Researcher: The most distinctive residue of this site is a histidine, in a loop that also carries two cysteines. The target is a disulfide oxidoreductase from Spirochaetota, possibly one domain of it: MEEKISREMTFQQVMERKPEAAEIMMKYGLHCIGCHISAYETVEEGARAHGISEDNIDNLLSELNKI

The starting antibody Fv is: VH: QVQLVESGGNVVQPGRSLRLSCTASGFTFSNALMHWVRQAPDKGLEWVAIIFTNPSVKFYADSVKGRFTISRDNSKDTLYLQMNSLRAEDTAVYYCAKIEQDEETKLIDEVWGQGTTVTVSS VL: DIQMTQSPSTLSASVGDRVTITCRASQSISTYLAWYQQKPGKAPKLLIYKASTLESGVPSRFSGSGSGTEFTLTISGLQPDDFATYYCQQSFDSNTFGQGTKVEIK

This is the structural model for those sequences.
């Protein structure tokens, strides 16, 4: 059963499910999802730390779920 | 006991190719994120590449992008770095490293190998 | 790229001293800062990640603090095993390391 990508998933989990996600994340300003320890951070945590608004977190997740 | 053993370092001329290997033991290799990091006397430490548990997910430092390829063979517990078009600035000790997160404690566990030396000179 | 500047470059200290090493980022990196220890002829060893979280097995005399652009590594009650070179590393945007701080015996 395939679950939707949610803000509580880690970047590692997202990348395993959707390898194409990196380009979308870079568009939103997430340039270091492959960096080291950042892979174990949740999408929500990383997005907020990079100054991404709550609305744009929702937009990011919407795009990730279309691919 | 976690062990990472790099091999394949050599002295080569600029423009040549070299393949590094890192043999892993003491952990479930297929569950770990794997890195290459290099250290040169004049440039210090530089992250080179990471490969995820899904081997198609890879990221590279800009300095090596297009020239180096990271790969893994989970059936052999081995990490690779294919280095093409080598330059003098690629001279360094190359380390492999593994990163895992403990599911219960959420703590990070990171272990490095002993390194293998690559020298690129005319 | 984000430049990481460490100070001091070299520090002389005695067993039992409190030692502080500073790392400054050229732009805000939130808490995406790690500290590594390296002894001659050995690979670096992760001490602290996310600015203040100790890696498993690292003695509690090591502590990290800071956010944004300025970070510190503190060793309270320096031990003989702590004479080494220390590197900071940012993972906010590309991985970059500081140039290192050598802690040597006085």

Modeller: All structures and effects on binding here are computed predictions, not laboratory measurements. Numbering is sequential along each chain; HC and LC mark the antibody's heavy and light chains, and unmarked residues are the target's. That histidine, His36, sits between both chains.

Researcher: What does HC Ile99Arg + LC Asn95Tyr do?

Modeller: It is predicted to diminish binding. HC Arg99 in CDR-H3 adds a hydrogen bond to His36, and LC Tyr95 in CDR-L3 bonds to the backbone from Gly34 to His36. But LC Tyr36 and LC Gln89 lose their bonds to His36, perhaps displaced by the added bulk.

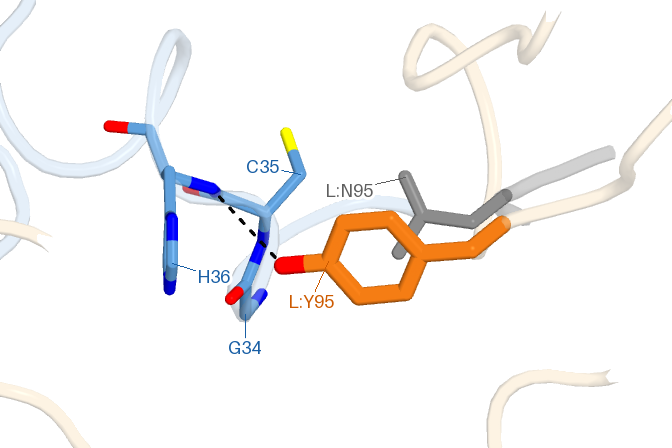
LC Asn95Tyr beside Gly34, Cys35 and His36, with the old side chain gray, the new one orange and target residues blue. Only one of the repeated predictions is pictured each time, with dashes for its possible hydrogen bonds; the text follows the consensus of the predictions, so the two can differ.

Researcher: And HC Leu33Ile + HC Phe59Leu + HC Ile108Ala?

Modeller: The modelled interface deteriorates sharply, and the antibody shifts. HC Ile33 in CDR-H1 loses Tyr40, HC Leu59 in CDR-H2 trades Ala22, Ile33 and Gly34 for Met26, and the short HC Ala108 in CDR-H3 no longer reaches Ile37. Losing so much packing probably explains it.

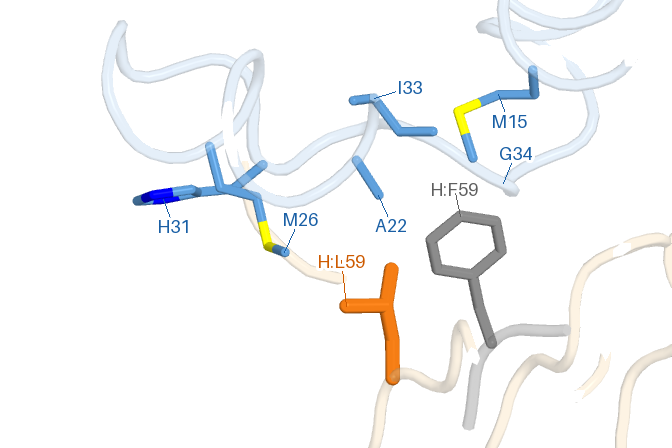
HC Phe59Leu with Ala22, Met26, Ile33 and Gly34.

Researcher: How about HC Thr53Ser + HC Ile99Gly + LC Phe92Tyr?

Modeller: That is predicted to be severely damaging. No reliable bound arrangement emerges, so the new contacts are unknown. Previously, HC Thr53 bonds to Gln12 and Glu16, HC Ile99 touches His36 and Tyr40, and LC Phe92 meets His50.

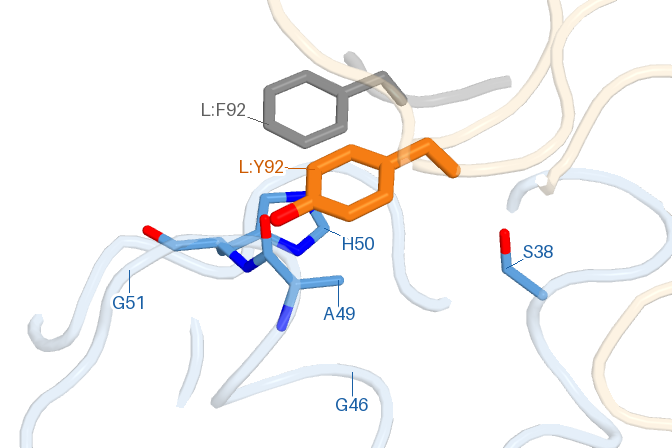
LC Phe92Tyr laid onto the earlier pose, near Ser38, Ala49 and His50.

Researcher: What about HC Phe59Pro + LC Ser91Asp + LC Phe92Tyr?

Modeller: This is predicted to boost binding, and all three mutations enter the running best. LC Ser91 offers only a backbone bond to Ser38, whereas LC Asp91 also bonds to that serine's side chain and the backbone of Ile37 and Ser38. A carboxylate suits the exposed amides where a helix begins, a plausible reason for the gain. LC Tyr92 keeps His50, while HC Pro59 gives up its packing.

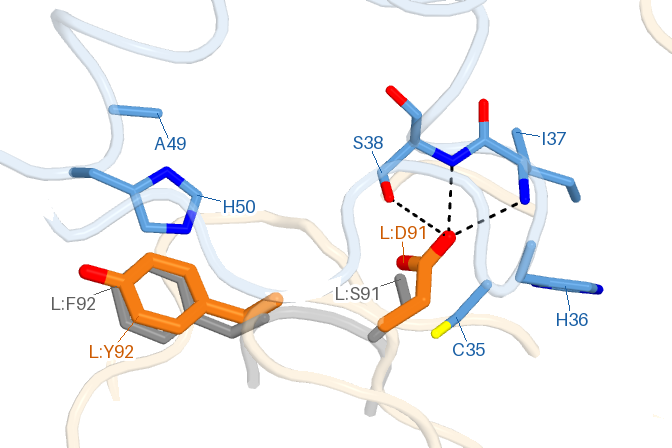
LC Ser91Asp + LC Phe92Tyr with His36, Ile37, Ser38 and His50.

Researcher: From there, HC Pro59Phe + HC Ile99Thr?

Modeller: The modelled interface improves, making this the running best. The restored ring covers Met15, Ile33 and Gly34. HC Thr99 stays against His36 and swaps packing on Tyr40 for a backbone hydrogen bond, while HC Leu33, HC His35 and HC Ile50 close around His36. Either mutation could be responsible.

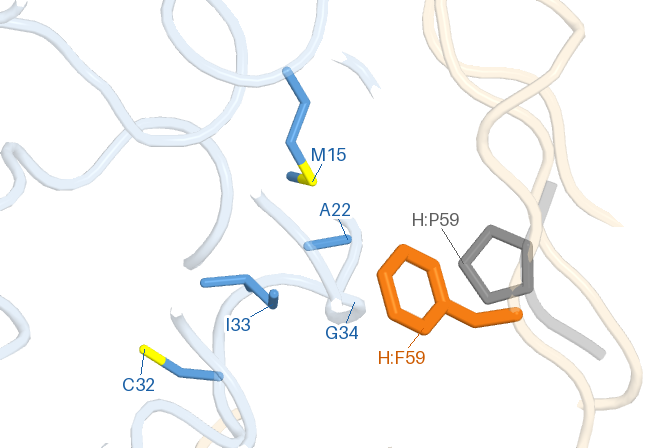
HC Pro59Phe with Met15, Ile33 and Gly34.

Researcher: What follows from HC Thr99Ile + HC Ile108Tyr + LC Tyr92Leu?

Modeller: This design is expected to be a much weaker binder. LC Leu92 still touches His50, but the hydrogen bonds to His50 and Cys32 disappear. The larger HC Ile99 and HC Tyr108 both touch Ile37, and crowding may be why HC Leu33 and HC Ile50 leave His36.

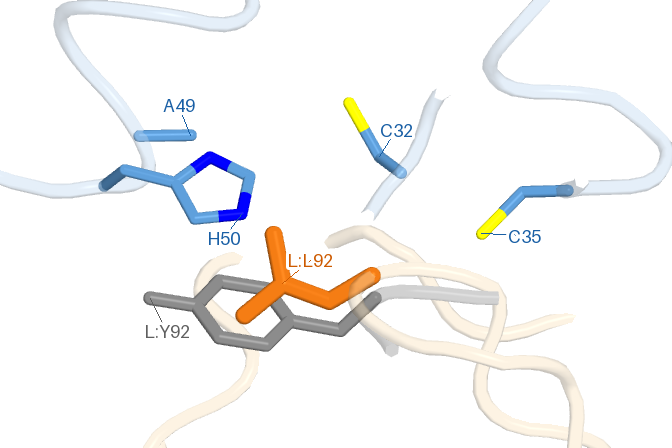
LC Tyr92Leu with Cys32, Ala49 and His50.

Researcher: And HC Leu33Asp + HC His35Tyr + LC Ser94Phe?

Modeller: Together they are predicted to be damaging. LC Phe94 gains Met26, His31 and Gly34, and HC Tyr35 keeps His36. HC Asp33 replaces nonpolar contact with His36 and Tyr40 by hydrogen bonds to Gln12 and Tyr40, which may not repay the cost of burying a charge.

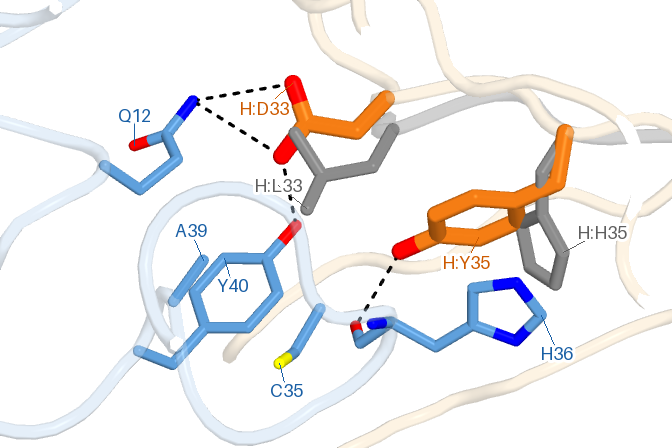
HC Leu33Asp + HC His35Tyr with Gln12, His36 and Tyr40.

Researcher: How does HC Leu33Ile + HC Phe52Trp fare?

Modeller: It is expected to be a weaker binder. HC Ile33 retains His36 and Tyr40, and HC Trp52 in CDR-H2 adds Phe11 and bonds to the backbone of Ile33 and Cys35. HC Phe59 loses Met15, possibly nudged by the bigger ring, but the contacts give no clear explanation.

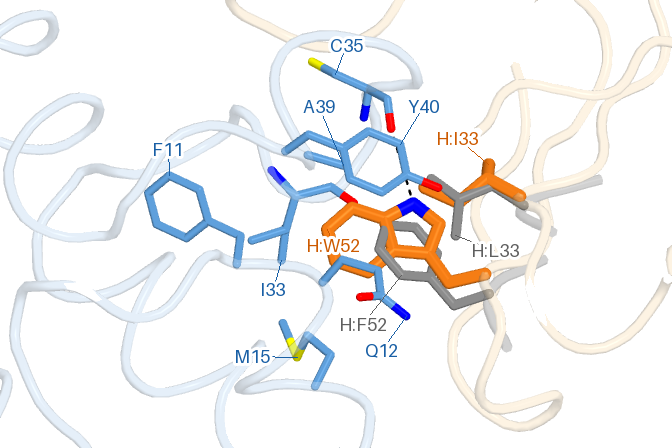
HC Leu33Ile + HC Phe52Trp with Phe11, Met15, Ile33, Cys35 and Tyr40.

Researcher: What of HC Leu33Phe + HC Ser56Ala + LC Tyr92Phe?

Modeller: The modelled interface deteriorates. HC Phe33 keeps Tyr40 but leaves His36 for Gln12 and Ala39, while HC Phe52 loses Gln12, suggesting that the rings compete. HC Ala56 settles against Pro19, and LC Phe92 lacks the bonds to Cys32 and His50.

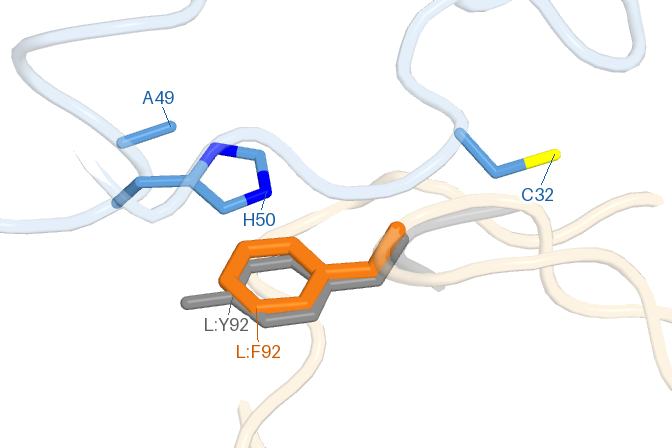
LC Tyr92Phe with Cys32, Ala49 and His50.

Researcher: And HC Thr99Pro + LC Asp91Thr + LC Asp93His?

Modeller: These are predicted to diminish binding greatly. The antibody cannot be placed with confidence, so any reason is tentative. Threonine lacks the carboxylate that LC Asp91 presents to His36, Ile37 and Ser38, proline could distort CDR-H3, and the LC Asp93 contact with His31 may suffer too.

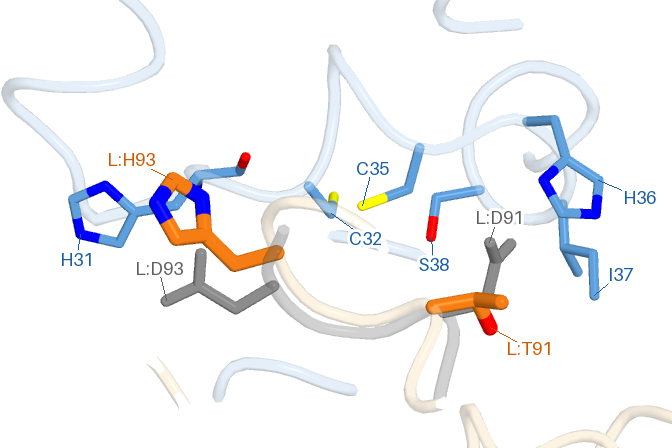
LC Asp91Thr + LC Asp93His with His31, His36, Ile37 and Ser38.

Researcher: What happens with HC Phe59Leu + LC Lys50Arg + LC Asn95Ala?

Modeller: A weaker binder is expected. LC Arg50 in CDR-L2 preserves the salt bridge to Glu41, so the smaller replacements are likelier causes. HC Leu59 only grazes Ile33 and Gly34, and LC Ala95 loses the His36 hydrogen bond and most contact with Cys35.

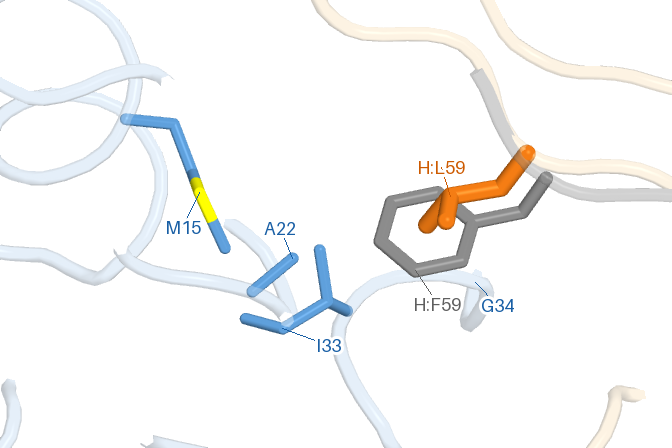
HC Phe59Leu with Met15, Ile33 and Gly34.

Researcher: How about HC Phe52Leu + LC Tyr49Lys?

Modeller: The pair is predicted to be highly damaging. Where HC Phe52 spans Gln12, Met15, Gly34 and Ala39, leucine reaches only Met15. In the framework, LC Lys49 scarcely meets Ile37, which the tyrosine rests against. Both patches may need a broad aromatic face.

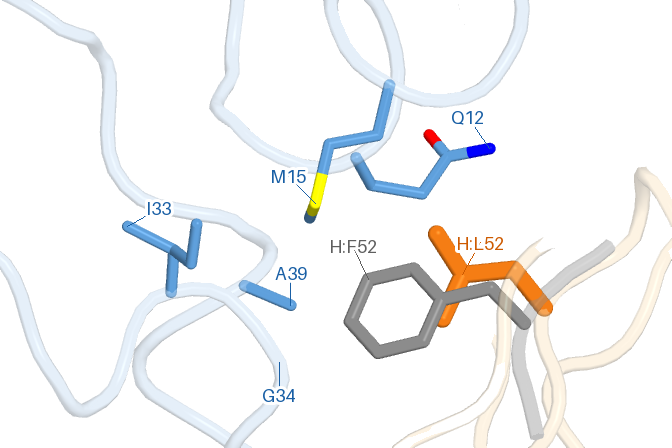
HC Phe52Leu with Gln12, Met15, Gly34 and Ala39.

Researcher: And LC Tyr32Leu + LC Tyr92Lys + LC Asp93Asn?

Modeller: Here the modelled interface deteriorates badly. LC Leu32 in CDR-L1 loses Cys32, Ser38, Ala49 and the hydrogen bond to Glu41. LC Lys92 merely rests on His50, and LC Asn93 hardly reaches His31. Stripping two rings from neighbouring surfaces probably leaves this side poorly covered.

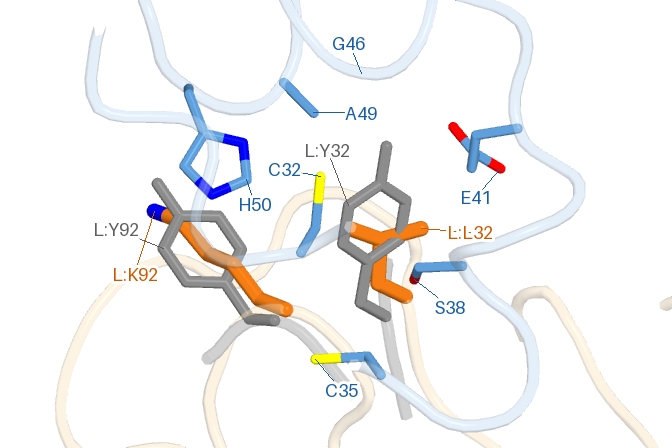
LC Tyr32Leu + LC Tyr92Lys with Cys32, Ser38, Glu41, Ala49 and His50.

Researcher: What does HC Leu33Val + LC Tyr49Phe + LC Asn95Tyr give?

Modeller: It is expected to be a far weaker binder. LC Phe49 keeps Ile37, but the shorter HC Val33 loses its hold on His36 and Tyr40. LC Tyr95 touches His36 without asparagine's hydrogen bond, and HC Thr99 leaves His36. Again, tyrosine may be too bulky there.

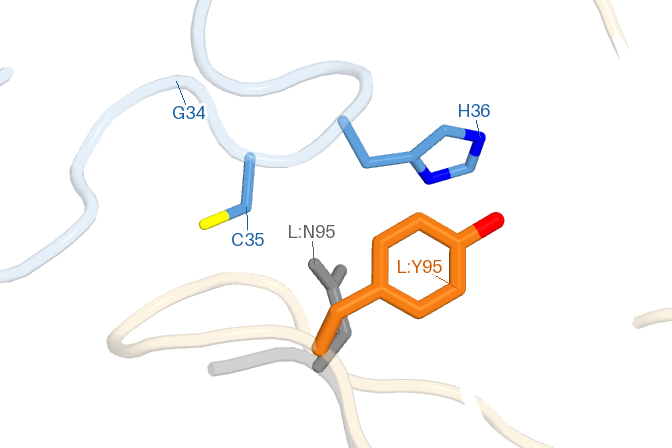
LC Asn95Tyr with Gly34, Cys35 and His36.

Researcher: And HC Gln101Leu + LC Tyr92Phe?

Modeller: This is predicted to be tolerated, with about no change, so the running best stands. HC Leu101 lies against Tyr40 as glutamine does. LC Phe92 loses the hydrogen bond to His50 but keeps its packing and, this time, the Cys32 backbone bond. The ring seems to matter more than the hydroxyl.

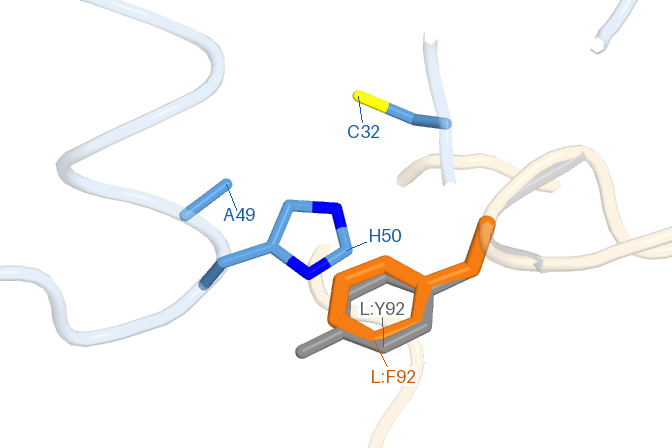
LC Tyr92Phe beside Cys32, Ala49 and His50.

Researcher: What about HC Phe59Tyr + LC Asp91Gly + LC Asn95Gln?

Modeller: The combination is predicted to diminish binding sharply. LC Gly91 retains only the backbone bond to Ser38 from the aspartate's network, a likely cost. HC Tyr59 also loses Met15 and Ile33, while LC Gln95 still bonds to His36.

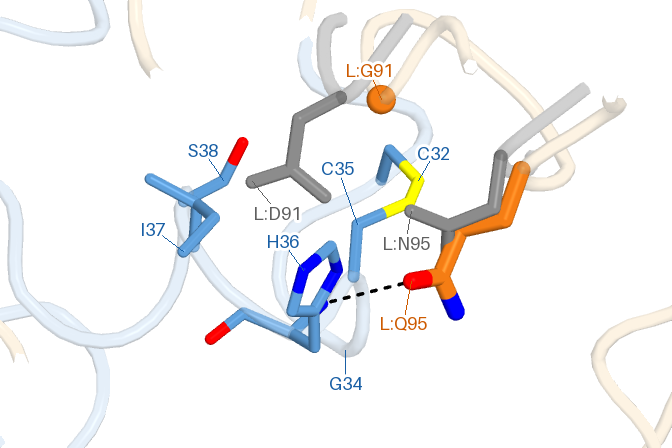
LC Asp91Gly + LC Asn95Gln with Cys35, His36, Ile37 and Ser38.

Researcher: How does HC Glu110Asp + LC Tyr32His do?

Modeller: It is predicted to be damaging. HC Asp110 in CDR-H3, one carbon shorter, loses the hydrogen bond to His36. LC His32 bonds to Ser38 and Glu41 but no longer covers Cys32 or Ala49. Reach may matter at both positions.

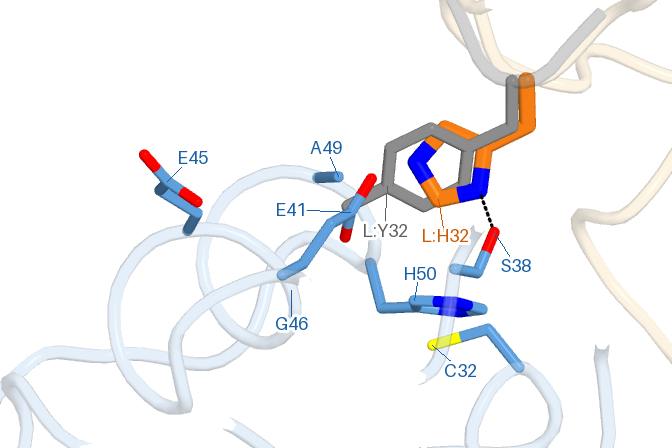
LC Tyr32His with Cys32, Ser38, Glu41 and Ala49.

Researcher: And HC Asn54Asp + LC Ser94Met + LC Asn95Val?

Modeller: The modelled interface deteriorates. HC Asp54 in CDR-H2 loses the bonds to Glu16, plausibly through charge repulsion. LC Met94 gains Cys32, while nonpolar LC Val95 keeps Cys35 but forfeits the hydrogen bond to His36.

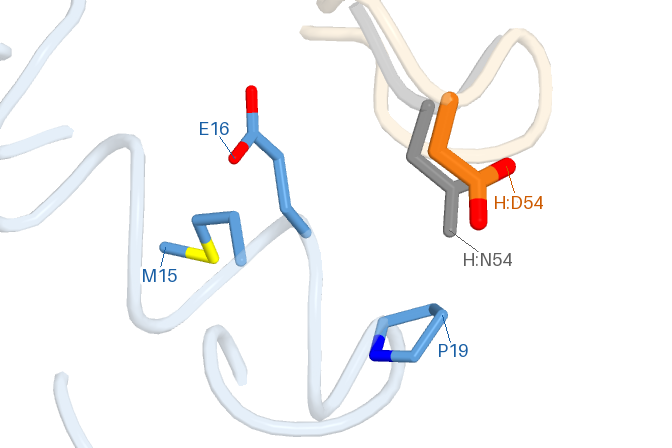
HC Asn54Asp with Met15, Glu16 and Pro19.

Researcher: Which design is best overall?

Modeller: The one carrying HC Ile99Thr + LC Ser91Asp + LC Phe92Tyr, with HC Phe59 restored. Its interface is confidently modelled, and it is expected to be a much stronger binder than the start: VH: QVQLVESGGNVVQPGRSLRLSCTASGFTFSNALMHWVRQAPDKGLEWVAIIFTNPSVKFYADSVKGRFTISRDNSKDTLYLQMNSLRAEDTAVYYCAKTEQDEETKLIDEVWGQGTTVTVSS VL: DIQMTQSPSTLSASVGDRVTITCRASQSISTYLAWYQQKPGKAPKLLIYKASTLESGVPSRFSGSGSGTEFTLTISGLQPDDFATYYCQQDYDSNTFGQGTKVEIK

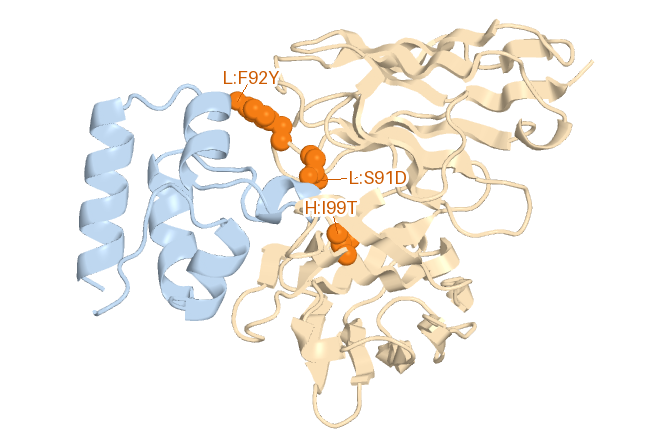
The whole final complex, target pale blue and binder pale orange, with side chains that differ from the start as orange spheres.

Researcher: So what does this target want from a binder?

Modeller: The mutations come in groups, so individual preferences are inferences. The predictions favor enclosing His36, with packing from HC Leu33, HC His35, HC Ile50 and a compact HC Thr99, and hydrogen bonds from HC Glu110, LC Tyr36 and LC Asn95. They also favor a carboxylate, LC Asp91, facing His36 and the backbone of Ile37 and Ser38.

Around that centre they favor aromatic rings: HC Phe52 and HC Phe59 over Met15 and Gly34, LC Tyr49 on Ile37, LC Tyr32 at Glu41, and tyrosine or phenylalanine at LC position 92 against His50. Neutral polar HC Thr53 and HC Asn54 suit Glu16, and a positive side chain at LC position 50 pairs with Glu41.

They disfavor crowding His36, shortening its partners, placing acids at HC positions 33 or 54 and, in most combinations, removing those rings. Extra contacts are no guide to improvement when they come at the expense of existing ones.